# Fitting a minibinder to a DUF2190 protein

The surface covered by this binder was a patch of beta strands and flanking loops, where small polar side chains lay beside exposed phenylalanines. It belonged to a DUF2190 domain-containing protein from Comamonadaceae, and the 92-residue minibinder met it with strands of its own.

Target sequence: MQPSFHPILTLSITAAADLDKPRRFVGFDGQRCAAAAKALGTNNATFAKGEQASIDALGVILVEAGGAIALGAEVQCDGEGRAVPLSGGKSNGWAMDAASDAGQIIRIARGI

Starting binder: SRHLNINGQVEIETDGQTFYVSITLAIDKKGRPFFIVVIPDINNVFAKMQIRIEGGILRYIVTSMKAKDEEERRRVEKVIEETVQMFREAIQ

The two are predicted to dock like this:
């Protein structure tokens, strides 16, 4: 058995720019989420500008790490929609996997 | 999986592999509802499609598909078929 992630709510939003990488934070304006900002969630596939995009918002969802992250750390968005350790920005959830380097896909818990 | 989970996911097992299919209700620019359906994995998105139901008629289009080999492609195609069949059953 391999339960890897469990989004319990997905939402649609008009992509305001190309969402050309899956598993990155998306802002409430439909663009890639700005650094340190609160995200709506992460896009679960690629979507072209103007397309309705599917966003994993709550539950155990996937996001690309922007650097090293300790298990259980709170995360914020970096400048490319990746998860990094919280440092003065808005929390976007808690890491359920550690990341050793940028580019790794990790689980985060969202629902608060 | 025995039922649709709109704005969530459903589990579909094919040939001993389990797929978690994401189903998201969306509204297009003309105000028409449709479903964004994504077959994801941790490191991959196997397929993306749209399903529309108008006047009791179901239509769908697969907008992308990735498979590393023919065996994986066949499994993903079976998941697509199963997903569409779940929608067909739901509208009867």
């Amino acid at each position: 058995m391999q339960p890897s992630f469990h989004p319990i709510l997905t939402l649609s939003i008009t992509a305001a720019a190309d969402l050309d990488k899956p598993r990155r934070f998306v802002g409430f304006d439909g663009q890639r989420c700005a650094a340190a900002a609160k995200a709506l969630g992460t896009n679960n596939a690629t979507f072209a500008k103007g397309e309705q995009a599917s966003i994993d918002a709550l539950g155990v969802i996937l996001v690309e790490a922007g650097g090293a992250i300790a298990l259980g750390a709170e995360v914020q968005c970096d400048g490319e929609g990746r998860a990094v350790p919280l440092s003065g920005g808005k929390s976007n959830g808690w890491a359920m996997d550690a990341a050793s380097d940028a580019g790794q896909i990790i689980r985060i818990a969202r629902g608060i | 999986s025995r039922h649709l989970n709109i704005n969530g996911q459903v589990e579909i097992e094919t040939d001993g592999q389990t797929f978690y299919v994401s189903i998201t209700l969306a509204i297009d620019k003309k105000g028409r509802p449709f479903f964004i359906v994504v077959i994801p994995d941790i490191n991959n998105v196997f397929a993306k499609m749209q399903i529309r139901i108008e006047g009791g008629i179901l239509r769908y289009i697969v907008t992308s598909m990735k498979a590393k080999d023919e065996e994986e492609r066949r499994r993903v195609e079976k998941v697509i078929e199963e997903t569409v069949q779940m929608f067909r059953e739901a509208i009867q």

Every structure and binding outcome here was computed rather than measured. Each variant was built on the best design so far, and residues belong to the binder unless assigned to the target.

## Lysine in place of Phe34, tryptophan in place of Asp41, valine in place of Ile42

Phe34 rested on target Gln52, Asp41 grazed target Arg23, and Ile42 touched target Phe5, Leu62 and Ile105. Modeling suggested a large loss of affinity. Trp41 and Val42 both reached target Pro3, but Lys34 only skimmed target Gln52, and hydrogen bonds to target Thr10 vanished. Those strand contacts probably outweighed the new ones.

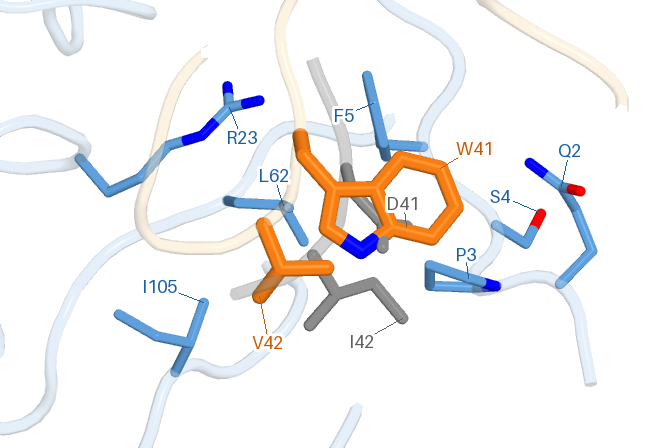
Valine in place of Ile42 and tryptophan in place of Asp41, old side chains gray and new orange, with target residues including Pro3, Phe5 and Arg23 blue. Each close-up shows one of several predicted models, with close polar atoms joined by dashes; the discussion ignores those that don't recur across predictions.

## Tyrosine in place of Asn7 and Ile27, methionine in place of Asp41

Asn7 paired backbone to backbone with target Thr10; the other two made glancing contacts. The prediction flagged a possible affinity loss. Both Tyr7 and Thr24 lacked the hydrogen bonds to target Thr10, suggesting disturbed strand pairing.

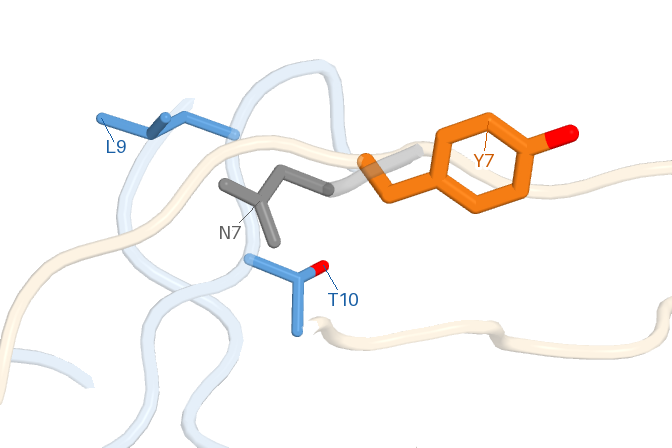
Tyrosine in place of Asn7, with target Leu9 and Thr10.

## Asparagine in place of Tyr20, threonine in place of Ala26, histidine in place of Val38

Tyr20 had no steady partner, Ala26 touched target Gln52, and Val38 lay against target Asn44 and Ala45. Predicted affinity fell sharply. No reliable binding arrangement emerged, so crowding at positions 26 and 38 was only a guess.

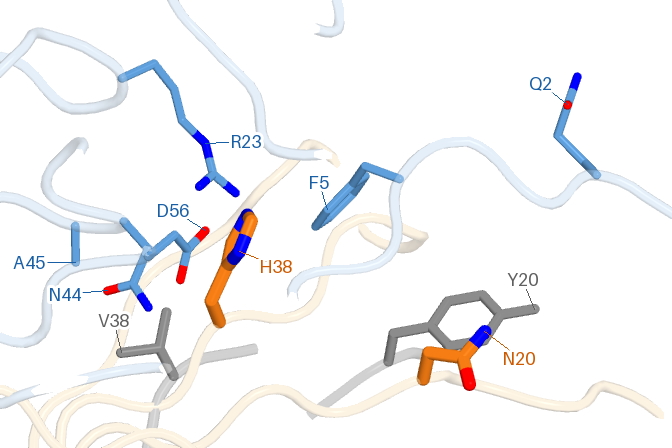
Histidine in place of Val38 and asparagine in place of Tyr20, overlaid on the earlier pose, with target Phe5, Asn44 and Ala45.

## Aspartate in place of Ser22, leucine in place of Ile36, tryptophan in place of Asp41

Ser22 hydrogen-bonded to target Asn44, Ile36 covered target Phe47 and Gln52 through Ser54, and Asp41 brushed target Arg23. Modeling suggested much weaker binding. Trp41 added contacts, but Asp22 approached target Asp56, Leu36 missed target Phe47, and bonds to target Thr10 and Ser12 disappeared. Charge repulsion and poorer packing may both have contributed.

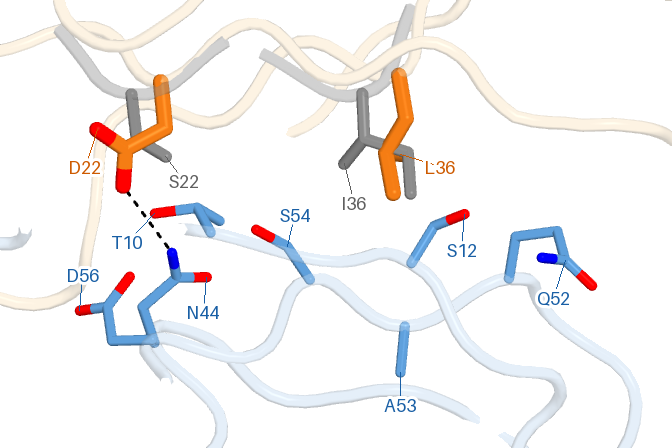
Leucine in place of Ile36 and aspartate in place of Ser22, with target Asn44, Gln52 and Asp56.

## Histidine in place of Asn7, asparagine in place of Asp41, lysine in place of Arg74

Of these, only Asn7 held the target firmly, through its backbone. A possible large affinity loss was predicted. His7 merely brushed target Pro7 and Ile8, and Thr24 lost its bond to target Thr10, again suggesting loosened pairing.

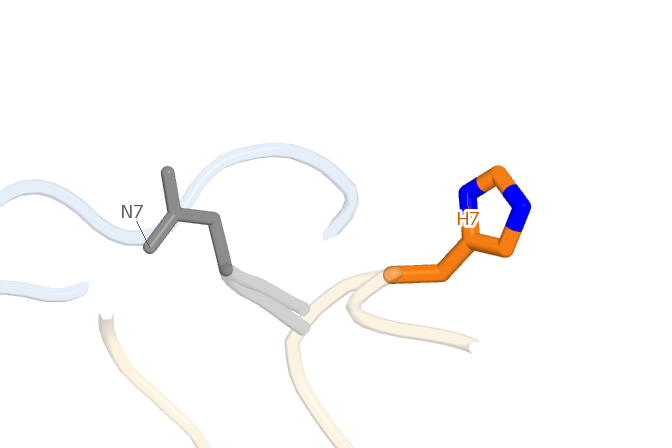
Histidine in place of Asn7, with the old binder overlaid on the new pose.

## Glutamine in place of Pro40, threonine in place of Asp41, lysine in place of Arg88

Pro40 leaned on target Phe5, Asp41 grazed target Arg23, and helical Arg88 had no steady target partner. Predicted affinity rose, and this became the best design so far. Gln40 kept the Phe5 contact, and both it and the Thr41 backbone hydrogen-bonded to target Arg23. Offering acceptors to arginine, a generous donor, plausibly helped.

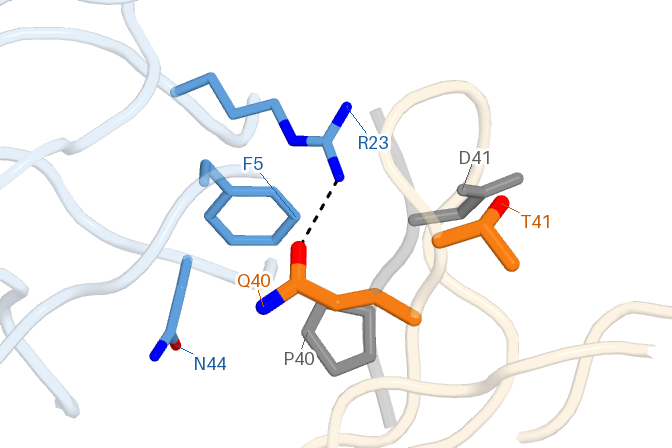
Glutamine in place of Pro40 and threonine in place of Asp41, with target Phe5, Arg23 and Asn44.

## Aspartate in place of Leu25, glutamine in place of Thr41, histidine in place of Lys48

The backbones of Leu25 and Thr41 bonded to target Ser12 and Arg23, respectively. Lys48 touched target Phe47, bonded to the target's Thr46 backbone and formed a salt bridge with target Glu51. Modeling suggested that the binder gained affinity, and all three mutations were carried forward. The bonds at 25 and 41 persisted, while His48 kept only the Phe47 contact, so the contacts did not explain the gain.

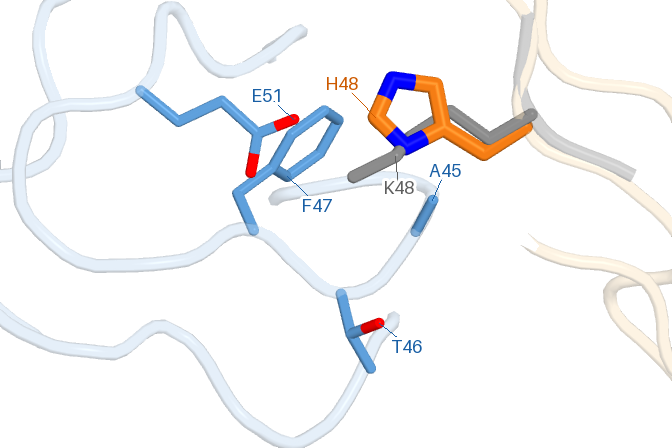
Histidine in place of Lys48, with target Thr46, Phe47 and Glu51.

## Tryptophan in place of Asn7, isoleucine in place of Phe34, arginine in place of His48

The old residues met target Thr10, Gln52 and Phe47, respectively. The prediction flagged a possible steep loss. Arg48 restored the salt bridge to target Glu51, but Trp7 and Ile34 disengaged, and Ile36 lost some packing. The bridge apparently could not compensate.

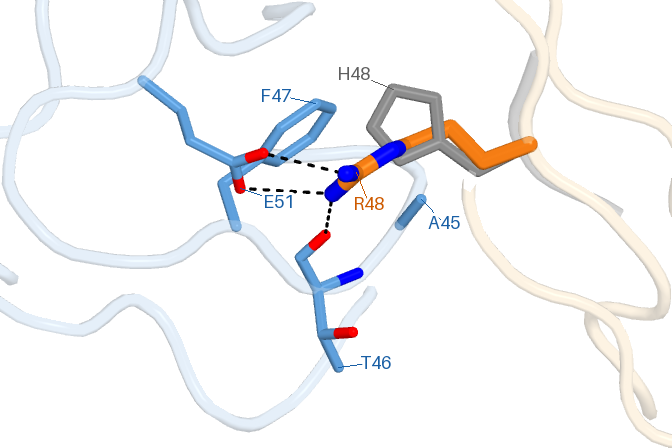
Arginine in place of His48, with target Thr46, Phe47 and Glu51.

## Phenylalanine in place of Tyr20, alanine in place of Thr24, histidine in place of Gln41

Tyr20 by now touched target Phe5, Thr24 hydrogen-bonded to target Thr10 and Ser54, and Gln41's backbone held target Arg23. Computed affinity dropped a long way. Phe20 and His41 preserved those contacts, but alanine, lacking a hydroxyl, made neither of threonine's bonds. It was the likeliest cause, though not tested alone.

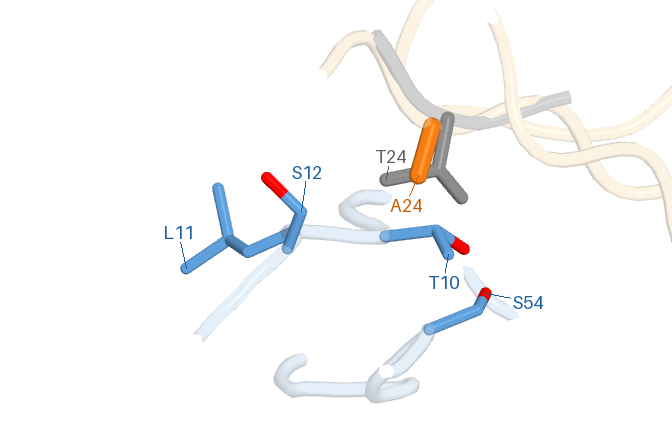
Alanine in place of Thr24, with target Thr10, Ser12 and Ser54.

## Glutamate in place of Ile27, lysine in place of Gln40, leucine in place of Ile42

Ile27 skimmed target Gln52, Gln40 bonded to target Arg23, and Ile42 now nestled against target Gln2, Pro3 and Leu62. Modeling suggested a large affinity loss. The binder could not be placed confidently, leaving repulsion between Lys40 and target Arg23 a conjecture.

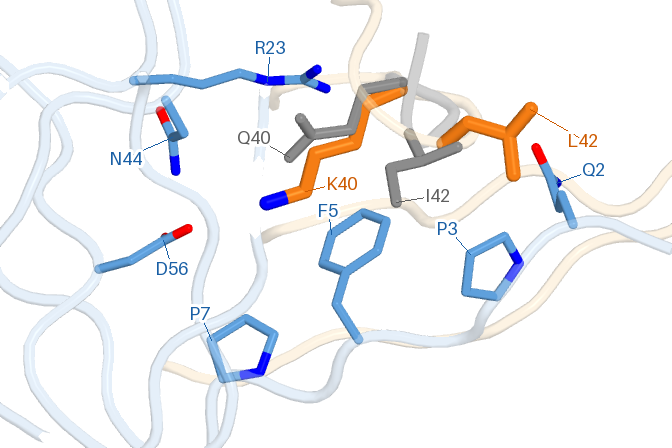
Leucine in place of Ile42 and lysine in place of Gln40, overlaid on the earlier pose, with target Pro3, Phe5 and Arg23.

## Asparagine in place of Phe34, glutamate in place of Gln41, tryptophan in place of Val45

Phe34 covered target Gln52, Gln41 held target Arg23, and Val45 touched target Pro22 and Ala45. A possible affinity loss was predicted. Glu41 kept the backbone bond and Trp45 reached further, but Asn34 disengaged and Ile36 left target Phe47 and Ser54. Lost packing there probably outweighed tryptophan's additions.

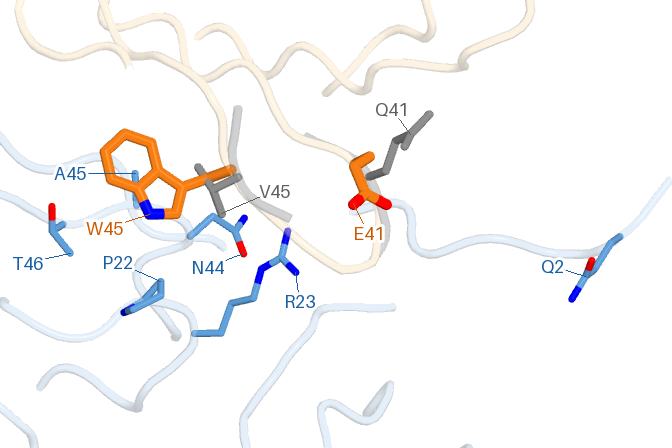
Tryptophan in place of Val45 and glutamate in place of Gln41, with target Pro22, Arg23 and Ala45.

## Glycine in place of Gln41, threonine in place of Ile42, glutamate in place of His48

Gln41 and Ile42 held target Arg23 through their backbones, and His48 lay on target Phe47. Predicted affinity fell steeply. There was no trustworthy pose to interpret, though glycine's flexibility, a more polar loop or repulsion from target Glu51 might have contributed.

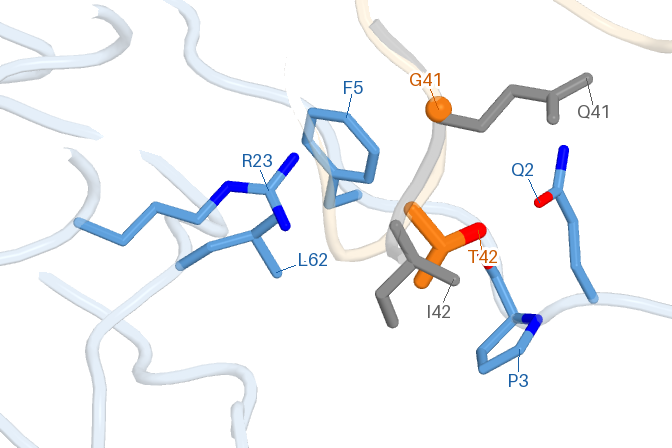
Threonine in place of Ile42 and glycine in place of Gln41, overlaid on the earlier pose, with target Pro3, Arg23 and Leu62.

## Lysine in place of Ile27, glutamate in place of Gln40, tyrosine in place of His48

Ile27 brushed target Gln52, Gln40 spanned target Phe5 and Arg23, and His48 touched target Phe47. Modeling suggested that much affinity was lost. Tyr48 hydrogen-bonded to target Glu51, and Glu40 formed a salt bridge with target Arg23. However, Glu40 also neared target Asp56, so repulsion may have outweighed both.

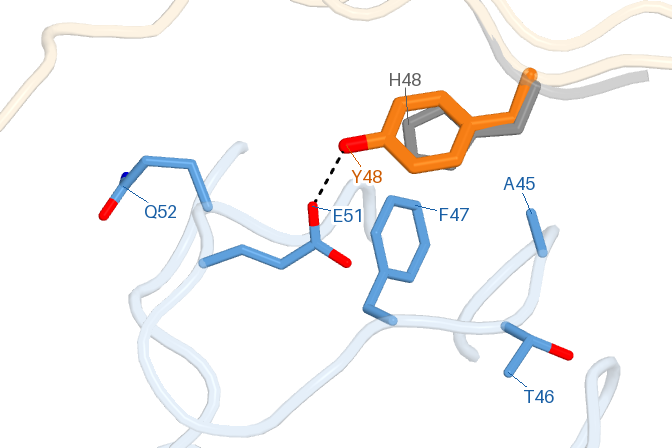
Tyrosine in place of His48, with target Phe47 and Glu51.

## Glutamine in place of Tyr20, isoleucine in place of Phe34, asparagine in place of Gln50

Tyr20 rested on target Phe5 and Phe34 on target Gln52, while Gln50 grazed target Glu51. The prediction flagged possibly weaker binding. Gln20 and Asn50 kept similar contacts, but Ile34 hardly reached target Gln52, suggesting that a broad ring suited that spot better.

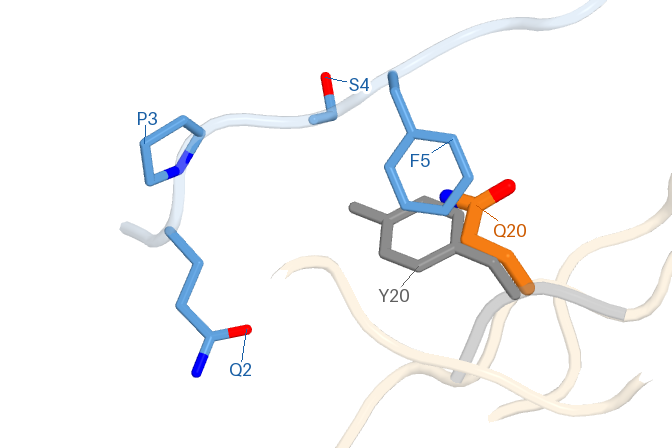
Glutamine in place of Tyr20, with target Ser4 and Phe5.

## Glutamine in place of Asp25, leucine in place of Gln40, serine in place of Gln41

Asp25's backbone bonded to target Ser12, and both glutamines bonded to target Arg23. Computed affinity fell. The backbone bonds survived, and Leu40 touched target Phe5 and Asn44, but its hydrocarbon side chain could not hydrogen-bond to the arginine, a plausible cost.

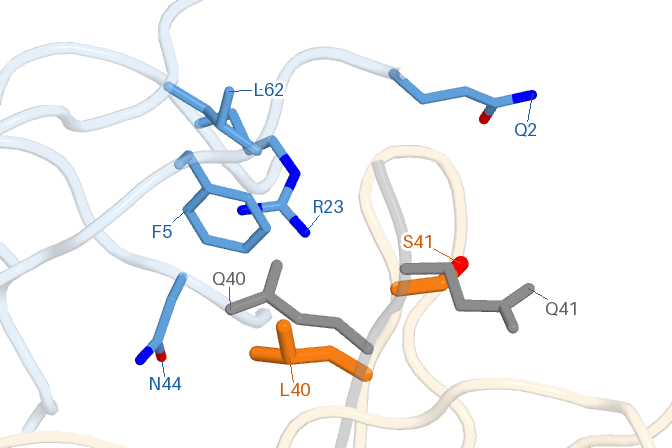
Leucine in place of Gln40 and serine in place of Gln41, with target Phe5, Arg23 and Asn44.

## Tyrosine in place of Gly8, alanine in place of Phe34, glutamate in place of Gln41

Gly8 skimmed target Pro7 and Thr10, Phe34 covered target Gln52, and Gln41 held target Arg23. Modeling suggested a large loss of affinity. The pose was uncertain, so bulk beside Asn7 and the missing ring at 34 remained only suspects.

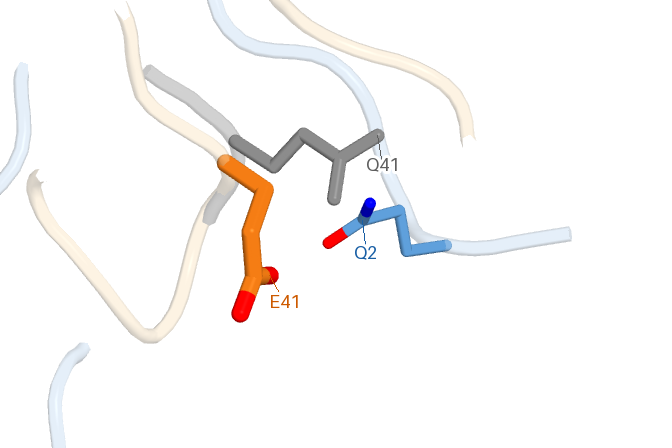
Glutamate in place of Gln41, with target Gln2.

## Aspartate in place of Phe34, arginine in place of Gln40, valine in place of Ile42

Phe34 met target Gln52, Gln40 and Ile42 bonded to target Arg23, and Ile42 also touched target Gln2, Pro3 and Leu62. A possible affinity loss was predicted. Arg40 formed a salt bridge with target Asp56, but Asp34 disengaged, Val42 left target Leu62, and positions 40 to 42 released target Arg23, probably a poor exchange.

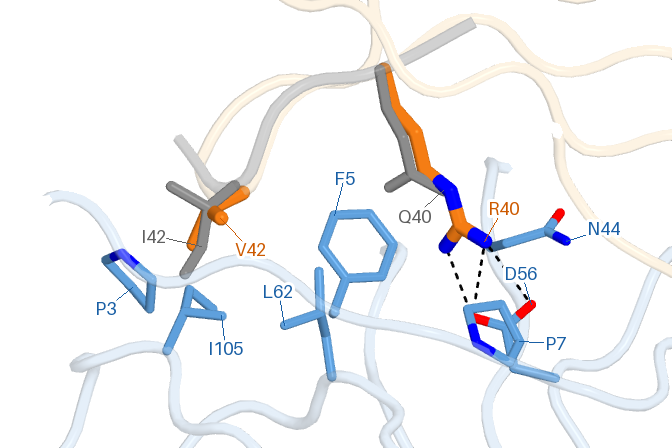
Valine in place of Ile42 and arginine in place of Gln40, with target Pro3, Phe5 and Asp56.

## The best design and what the target favored

The best design overall came from the seventh variant and carried Asp25, Gln40, Gln41, His48 and Lys88. It was predicted to bind far better than the start, with a confidently modeled interface.

Final binder: SRHLNINGQVEIETDGQTFYVSITDAIDKKGRPFFIVVIQQINNVFAHMQIRIEGGILRYIVTSMKAKDEEERRRVEKVIEETVQMFKEAIQ

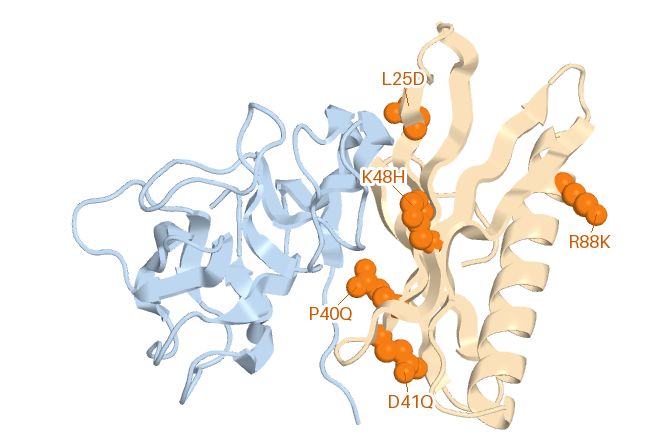
The final complex, with the target pale blue, the binder pale orange and side chains differing from the start as orange spheres.

Because mutations came in groups, each positional preference was an inference. Along the target's strands, the predictions favored Asn7 pairing with target Thr10, and small hydroxyl side chains: Ser22 for target Asn44, and Thr24 for target Thr10 and Ser54. For packing, they favored an aromatic ring at 34 over target Gln52, isoleucine at 36 and 42, compact residues at 26, 38 and 45, and histidine at 48 against target Phe47. Near target Arg23, they favored neutral, polar glutamine at 40, supported by backbone bonds from 41 and 42.

The predictions went against variants with rings at 7, nonaromatic residues at 34, either charge at 40, or acids near target Asp56. Added salt bridges and bulk did not appear to repay the loss of strand pairing or close packing.